Client: The target is Tpk1 from Arundo donax, possibly just one domain: MGNINVLHLFPNVKIVLLSDDCLIFLLPKTHRHEIHIERLVEGPHCGLIPIGMPSTGTTATGLRWNLDNASMSYGGLISTSNIVEEDTVTITSDSDLIWTISLRN

The starting antibody Fv is: VH: EVQLVQSGAEVKKPGASVKVSCKASGYTFTSYAIYWVRQAPGQGLEWIGEILPGWDETNFNEKFKSRATLTVDTSTSTAYLELSSLRSEDTAVYYCARTPHLAYWGQGTLVTVSS VL: DIQMTQSPSSLSASVGDRVTITCKASQNINNYLAWFQQKPGKAPKGLIYSASKLQSGVPSRFSGSGSGTDFTLTISSLQPEDFATYYCQQNNNIPWTFGQGTKVEIK

The predicted pose of the binder on its target:
Amino acid sequence: MGNINVLHLFPNVKIVLLSDDCLIFLLPKTHRHEIHIERLVEGPHCGLIPIGMPSTGTTATGLRWNLDNASMSYGGLISTSNIVEEDTVTITSDSDLIWTISLRN
Amino acid sequence: EVQLVQSGAEVKKPGASVKVSCKASGYTFTSYAIYWVRQAPGQGLEWIGEILPGWDETNFNEKFKSRATLTVDTSTSTAYLELSSLRSEDTAVYYCARTPHLAYWGQGTLVTVSS
Amino acid sequence: DIQMTQSPSSLSASVGDRVTITCKASQNINNYLAWFQQKPGKAPKGLIYSASKLQSGVPSRFSGSGSGTDFTLTISSLQPEDFATYYCQQNNNIPWTFGQGTKVEIK
């Protein structure tokens, strides 16, 4: 969780965090994101976490639980316990988000 | 073309077990979950559970959790449902289906449980 | 468990009719609702997902609407091949549950 605070402080710098079990990176609110999923090495578990401010409008596709202009707050279950269902996940939001995805061994 | 082909009909006595197969083709088997659903004669649909073959994870309807086993054989791209301690109310057509959005279904397997 | 209740249980209609089927969830399921068509002796066929999104290859006469607890499937101009049983299904919470079905028959 300390690394999440570092990502928030530098929103215009593309920073990717890699651990043994997951991939984490920032999705700035200024862009529409297309995340291409390497399903042999990534997933199925993923999450979206707003940083700094709660989101009042997040749209995401390619997930088991898509979002359609949905409200989100840090620690919300919808944002942190999702499943990748398609090869491409698309995301737009009014807040900076953290994307997390599990890695396969 | 995505296809799910299931094993043939089964007739069982109460207390027995049945194992239904679902062979997948036309896609990367380990990339998508397989759902199992059943339909008793003249009745609606009931979700049994799911298996995520590439991630070796299962989720069950609690109604079936003690009697159902979901497995896969990735070398043959085949999913299996085993249901034990069969009762007459387990008589149904059993379907496999694939994510996302259950666009692809097997043809169904009739399991009849009678004495 | 989330109960899904369809209305009507059956209806009779003619080719060309506009057909509306409703589905009510016992609690909020957001837009996590799908519609399926099933003909006798056949597996279900997906029509609509995420309440309103049309599955690939499904004719545009099918449409879905609603959110929260109240959902509708509409067939704008019924065709001979549309005589079938229709099911809604929620995928908001495990266990995933289906409505009891609505049979659409020839008048």
């Amino acid at each position: 969780m300390g690394n999440i605070n570092v990502l928030h402080l530098f929103p215009n710098v593309k920073i990717v965090l890699l651990s043994d079990d997951c991939l984490i990176f920032l999705l700035p609110k200024t862009h529409r994101h297309e995340i291409h999923i390497e399903r042999l090495v990534e997933g199925p578990h993923c999450g979206l976490i707003p940083i700094g401010m709660p989101s009042t409008g997040t749209t995401a596709t390619g997930l088991r639980w898509n979002l359609d202009n949905a409200s989100m707050s840090y620690g919300g279950l919808i944002s942190t316990s999702n499943i990748v269902e398609e090869d491409t996940v698309t995301i737009t939001s009014d807040s900076d988000l953290i994307w997390t995805i599990s890695l396969r061994n | 073309e995505v296809q799910l082909v299931q094993s043939g009909a089964e007739v069982k006595k109460p207390g027995a077990s049945v194992k239904v197969s679902c062979k997948a083709s036309g896609y990367t088997f380990t990339s998508y979950a397989i759902y199992w659903v059943r339909q008793a004669p003249g009745q609606g649909l009931e979700w049994i559970g799911e298996i995520l073959p590439g991630w070796d994870e299962t989720n069950f309807n609690e109604k079936f959790k003690s009697r159902a086993t979901l497995t896969v054989d990735t070398s043959t791209s085949t999913a299996y449902l085993e249901l034990s301690s069969l009762r007459s109310e387990d008589t149904a057509v059993y379907y496999c289906a694939r994510t996302p959005h259950l666009a692809y279904w097997g043809q169904g397997t009739l399991v009849t449980v009678s004495s | 468990d989330i109960q899904m209740t369809q209305s009507p249980s059956s209806l009779s209609a003619s080719v060309g009719d506009r057909v509306t089927i409703t589905c009510k969830a016992s609690q909020n399921i957001n837009n996590y609702l799908a519609w399926f068509q099933q003909k006798p002796g056949k597996a279900p066929k997906g029509l609509i997902y995420s309440a309103s999104k049309l599955q690939s290859g499904v004719p545009s006469r099918f449409s879905g609407s609603g959110s929260g607890t109240d959902f509708t499937l509409t067939i704008s101009s019924l065709q001979p091949e549309d005589f079938a049983t229709y099911y809604c299904q929620q995928n908001n919470n495990i266990p995933w549950t289906f409505g009891q079905g609505t049979k659409v028959e020839i008048k």

Where does it sit?

Consultant: Mostly on target loops, around R39, E42–H45, R64–D68, I83–D87 and R104. Antibody residues carry H: or L: for heavy or light, target residues have no prefix, and numbering is sequential along each chain. All structures and binding effects here are computed estimates, untested by experiment.

Client: What do H:Y35→R and L:N91→V do?

Consultant: Predicted binding is essentially unchanged, so the start remains the running best. H:Y35 only grazes R64, and arginine puts a like charge beside it. In CDR-L3, valine keeps the hydrogen bond to W65, which uses the antibody's backbone.

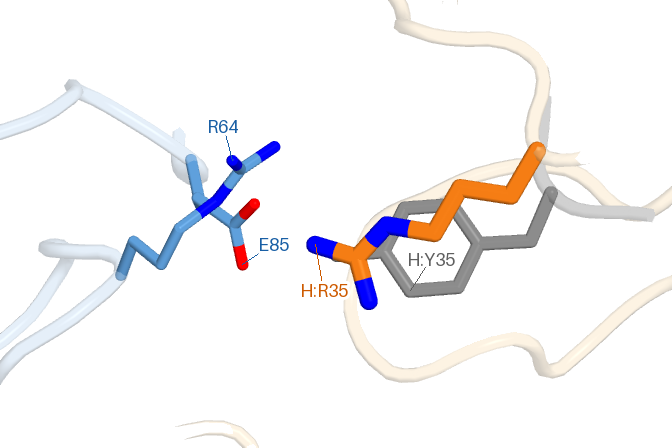
H:Y35→R near R64 and E85, with the old side chain gray, the new one orange and target residues blue. The close-ups each come from a single predicted structure, whose polar contacts are dashed; only those that persist from model to model count as bonds in the text.

Client: And H:A33→F with H:E57→I?

Consultant: That candidate comes out behind in the prediction. Isoleucine cannot replace the glutamate's hydrogen bond to H45, and phenylalanine adds bulk near R64. Either could matter, but no reliable pose emerges.

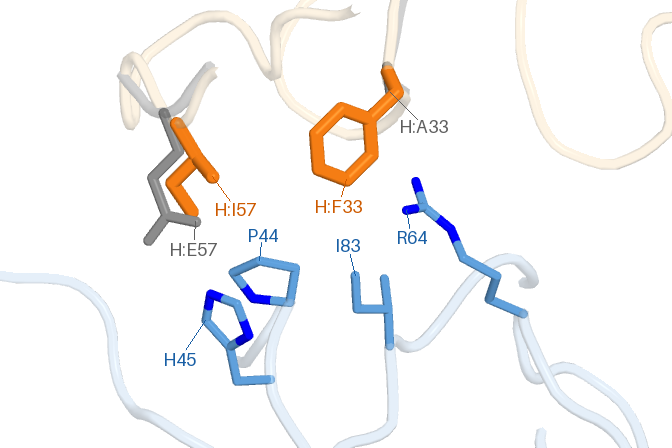
H:E57→I and H:A33→F laid onto the earlier pose, near P44, H45, R64 and I83.

Client: What about H:S31→D, H:G54→W and L:N92→V?

Consultant: They are predicted to bind worse, with an uncertain placement. Originally, the backbones of H:S31 and H:G54 hydrogen-bond to R39 and R104, while L:N92 skims W65. Tryptophan may be too large for the glycine's spot.

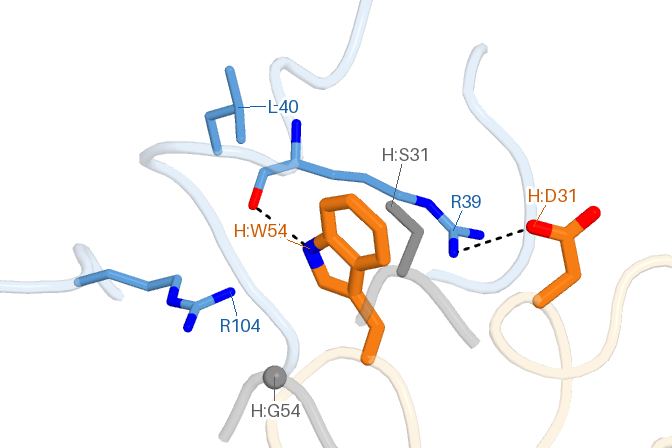
H:G54→W and H:S31→D near R39, L40 and R104.

Client: Suppose H:S31→D comes with H:P100→D instead?

Consultant: The pair is expected to reduce affinity. H:P100 in CDR-H3 lightly touches E85 and E86, and H:S31 lies near D87, so added acids may be repelled. Without a dependable pose, that is inference.

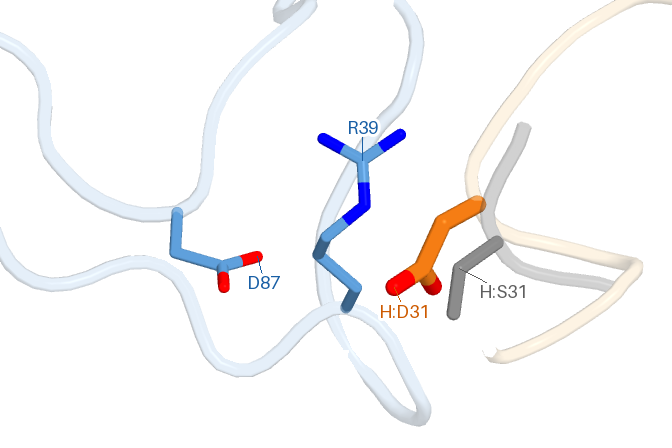
H:S31→D laid onto the earlier pose, beside R39 and D87.

Client: How about H:A33→S, H:Y35→R, H:T99→L and L:Y32→S?

Consultant: Predicted binding is reduced, and the docking is unsettled. The first two positions hardly touch R64, but H:T99 rests against E85, and L:Y32 packs on W65 while hydrogen-bonding to the N66 backbone. Serine is probably too short for both jobs.

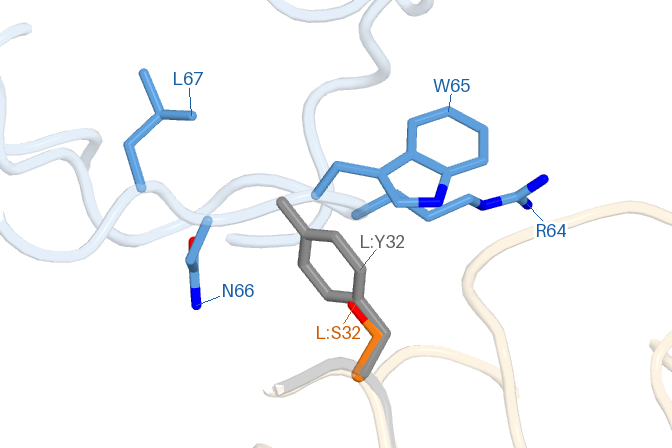
L:Y32→S laid onto the earlier pose, near R64, W65, N66 and L67.

Client: What happens with H:Y32→E and L:S50→N?

Consultant: This is predicted to diminish binding. L:S50 has no lasting contact, while H:Y32 brushes E85, an unpromising neighbor for glutamate. No trustworthy pose confirms that reading.

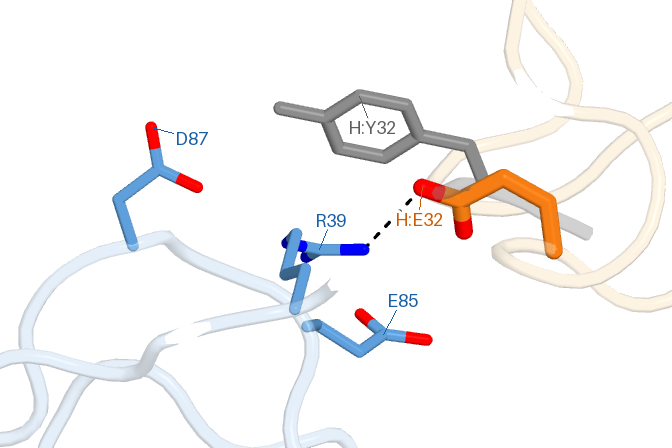
H:Y32→E near R39, E85 and D87.

Client: And H:Y32→R with H:G54→A?

Consultant: This candidate comes out ahead in the prediction and becomes the running best. Arginine turns the tyrosine's faint contact into a hydrogen bond to the E85 backbone. Its charge plausibly suits that acidic loop, despite R39 nearby. Alanine retains the backbone bond to R104.

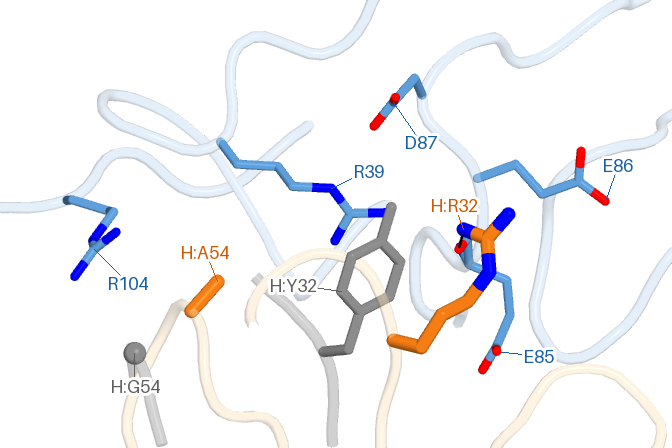
H:Y32→R and H:G54→A among R39, E85, E86, D87 and R104.

Client: Building on that, H:A33→N and H:P53→T?

Consultant: They are expected to enhance affinity, and both carry forward. Alanine scarcely reached R64, whereas asparagine's amide hydrogen-bonds to E85, although H:R32 loses its own bond there. L:W96 regains its packing on R64. Neither residue at H:53 contacts the target steadily, so any contribution is probably indirect.

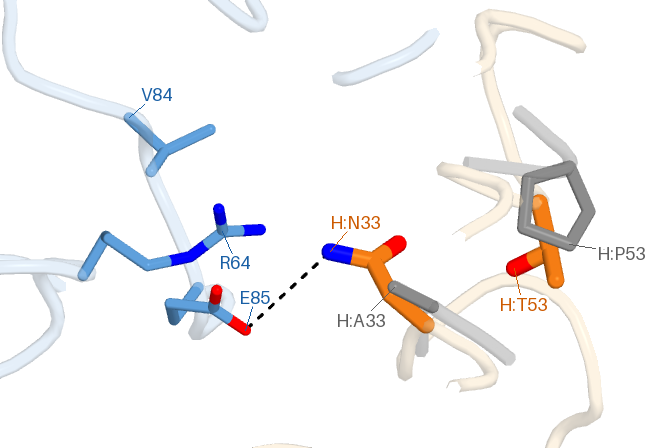
H:A33→N and H:P53→T near R64, V84 and E85.

Client: What of H:W55→L and L:N92→M?

Consultant: Predicted binding falls sharply, with no convincing pose. H:W55 in CDR-H2 lies against R39, G43, P44, V84 and R104 and hydrogen-bonds to the backbone of E42 and G43. Leucine has neither the broad ring nor its donor, likely a greater loss than L:N92's glancing touch on W65.

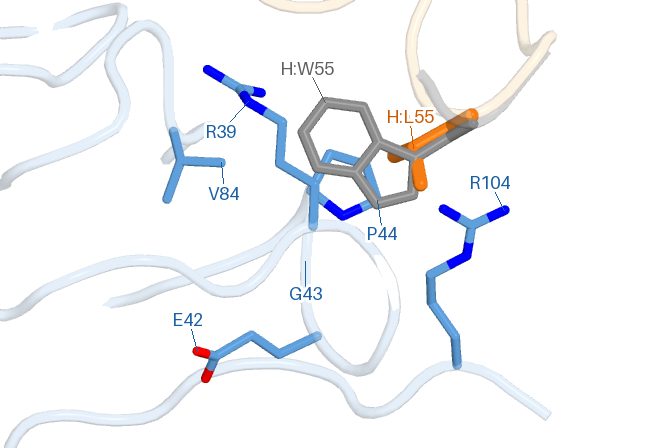
H:W55→L laid onto the earlier pose, among R39, E42, G43, P44, V84 and R104.

Client: Take H:S31→G, H:R32→F, H:L52→F and L:Y32→L.

Consultant: That combination is predicted to bind far worse and cannot be placed reliably. It alters the residue bonded to R39, removes a positive charge near the acidic loop, enlarges the leucine resting on P44, and strips the tyrosine from W65 and N66. Their effects cannot be separated.

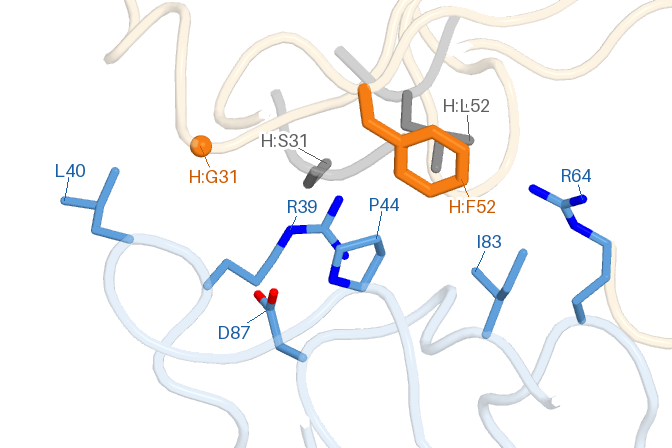
H:L52→F and H:S31→G near R39, L40, P44, R64, I83 and D87.

Client: And H:A54→V with L:Y32→E?

Consultant: These come out behind in the prediction. Valine keeps alanine's contacts with R39 and R104. Glutamate still lies against W65 but loses the bond to N66, and the salt bridge between L:K53 and D68 disappears. That suggests the cost lies in the light chain.

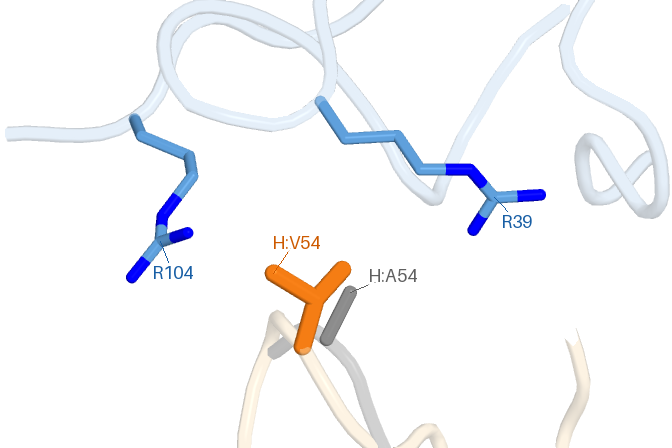
H:A54→V beside R39 and R104.

Client: How do H:T99→G, L:N91→A and L:N92→Q fare?

Consultant: Predicted binding is improved, giving a new running best. Glycine gives up the threonine's hydrogen bond to E85, but H:Y35 forms one instead. Likewise, the backbone bond to W65 passes from L:91 to L:Q92. The smaller residues may let their neighbors settle closer, though no substitution is isolated.

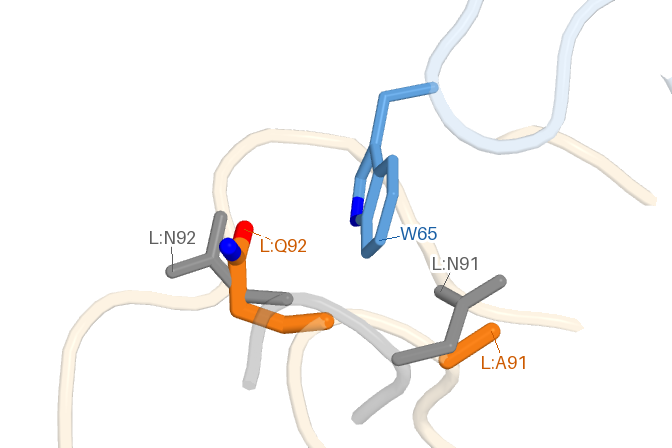
L:N91→A and L:N92→Q beside W65.

Client: What about L:S52→N and L:W96→F?

Consultant: Predicted binding stays about level, so neither is kept. L:52 remains out of steady contact, and phenylalanine only grazes R64 where tryptophan packed against it. Meanwhile H:L52 picks up I83 and H:P100 shifts from E86 to E85, perhaps compensating.

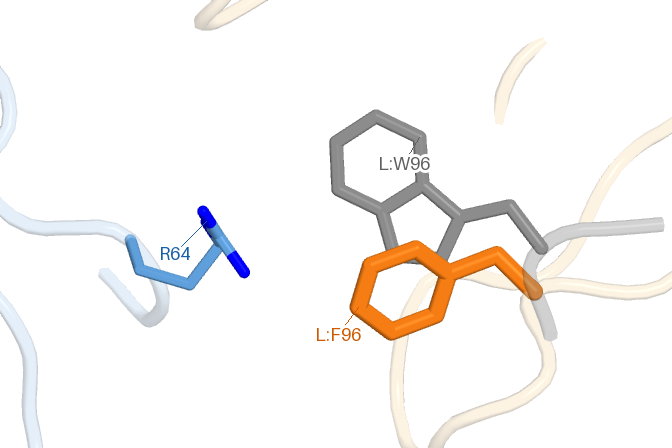
L:W96→F beside R64.

Client: Consider H:S31→M, H:W55→Y, H:E57→Y and L:Y32→M.

Consultant: They are expected to reduce affinity greatly, and the pose is unresolved. Residues hydrogen-bonded to R39, E42, G43, H45 and N66 all change at once. Tyrosine keeps a ring at H:55, but may not match tryptophan's reach or donor geometry.

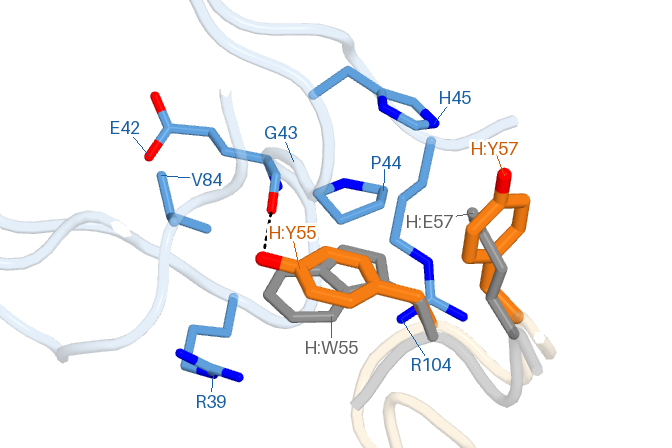
H:W55→Y and H:E57→Y among R39, E42, G43, P44, H45, V84 and R104.

Client: And H:S31→F, H:I34→M, H:D56→G and L:I29→V?

Consultant: This set is predicted to boost binding and becomes the running best. Phenylalanine keeps serine's backbone bond to R39 and adds packing on R39 and D87, while H:L52 gains I83. A flat ring suits an arginine's face, but the other three substitutions, though lacking steady contacts, may help shape the loops.

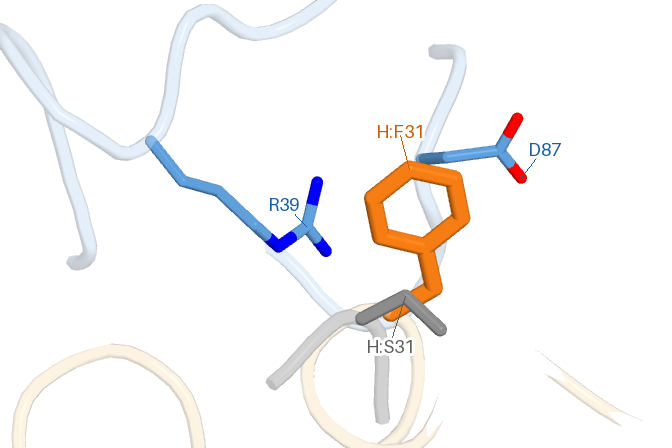
H:S31→F beside R39 and D87.

Client: What do H:W55→I, L:Y32→I and L:Q92→M give?

Consultant: The candidate comes out far behind in the prediction, without a credible pose. The isoleucines remove the rings covering P44 and W65, along with their hydrogen-bonding groups. Methionine could in principle keep L:Q92's backbone bond to W65, so the lost aromatics seem likelier causes.

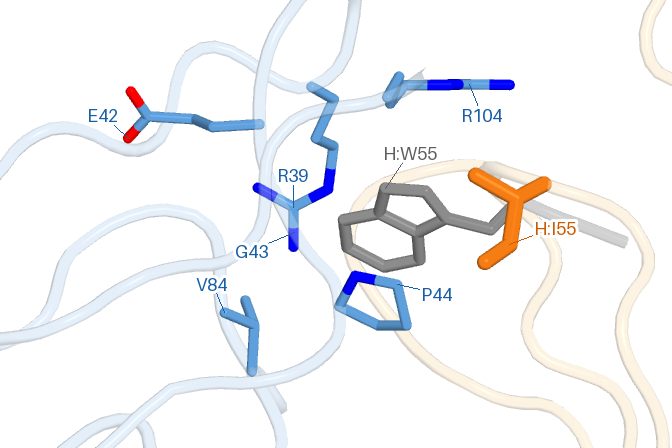
H:W55→I laid onto the earlier pose, among R39, E42, G43, P44, V84 and R104.

Client: Which design is best overall?

Consultant: The one carrying H:S31→F, H:Y32→R, H:A33→N, H:I34→M, H:P53→T, H:G54→A, H:D56→G, H:T99→G, L:I29→V, L:N91→A and L:N92→Q. It is predicted to bind far better than the start, with moderate confidence in its interface: VH: EVQLVQSGAEVKKPGASVKVSCKASGYTFTFRNMYWVRQAPGQGLEWIGEILTAWGETNFNEKFKSRATLTVDTSTSTAYLELSSLRSEDTAVYYCARGPHLAYWGQGTLVTVSS VL: DIQMTQSPSSLSASVGDRVTITCKASQNVNNYLAWFQQKPGKAPKGLIYSASKLQSGVPSRFSGSGSGTDFTLTISSLQPEDFATYYCQQAQNIPWTFGQGTKVEIK

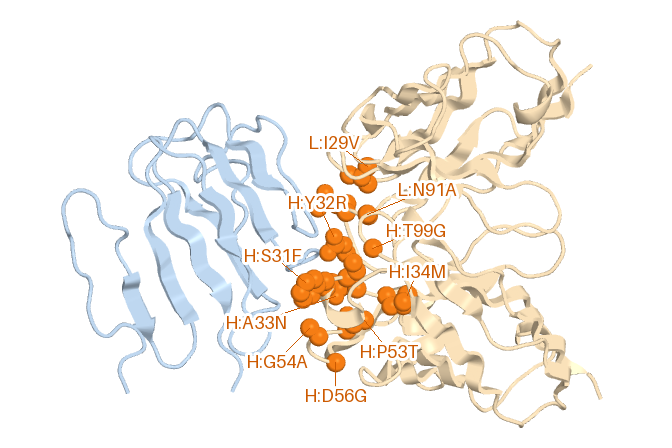
The final complex, with the target pale blue, the antibody pale orange and changed side chains as orange spheres.

Client: So what does this target want?

Consultant: The predictions favor two aromatic anchors: H:W55 over G43 and P44, and L:Y32 against W65 and N66. Every candidate replacing either falls behind, though always alongside other substitutions.

The acidic E85–D87 loop appears to prefer donors and positive charge. In the final model, H:R32 forms salt bridges with E86 and D87, and H:N33 and H:Y35 hydrogen-bond to E85. Elsewhere, H:E50 pairs with R64, L:K53 with D68, and H:E57 hydrogen-bonds to H45.

Around these, the predictions favor phenylalanine at H:31 against R39, leucine at H:52 on P44 and I83, and small residues at H:54, H:99 and L:91, with the backbones of L:A91 and L:Q92 both bonding to W65. They argue against acids facing the acidic loop, great bulk at H:33 or H:54, and giving up either anchor.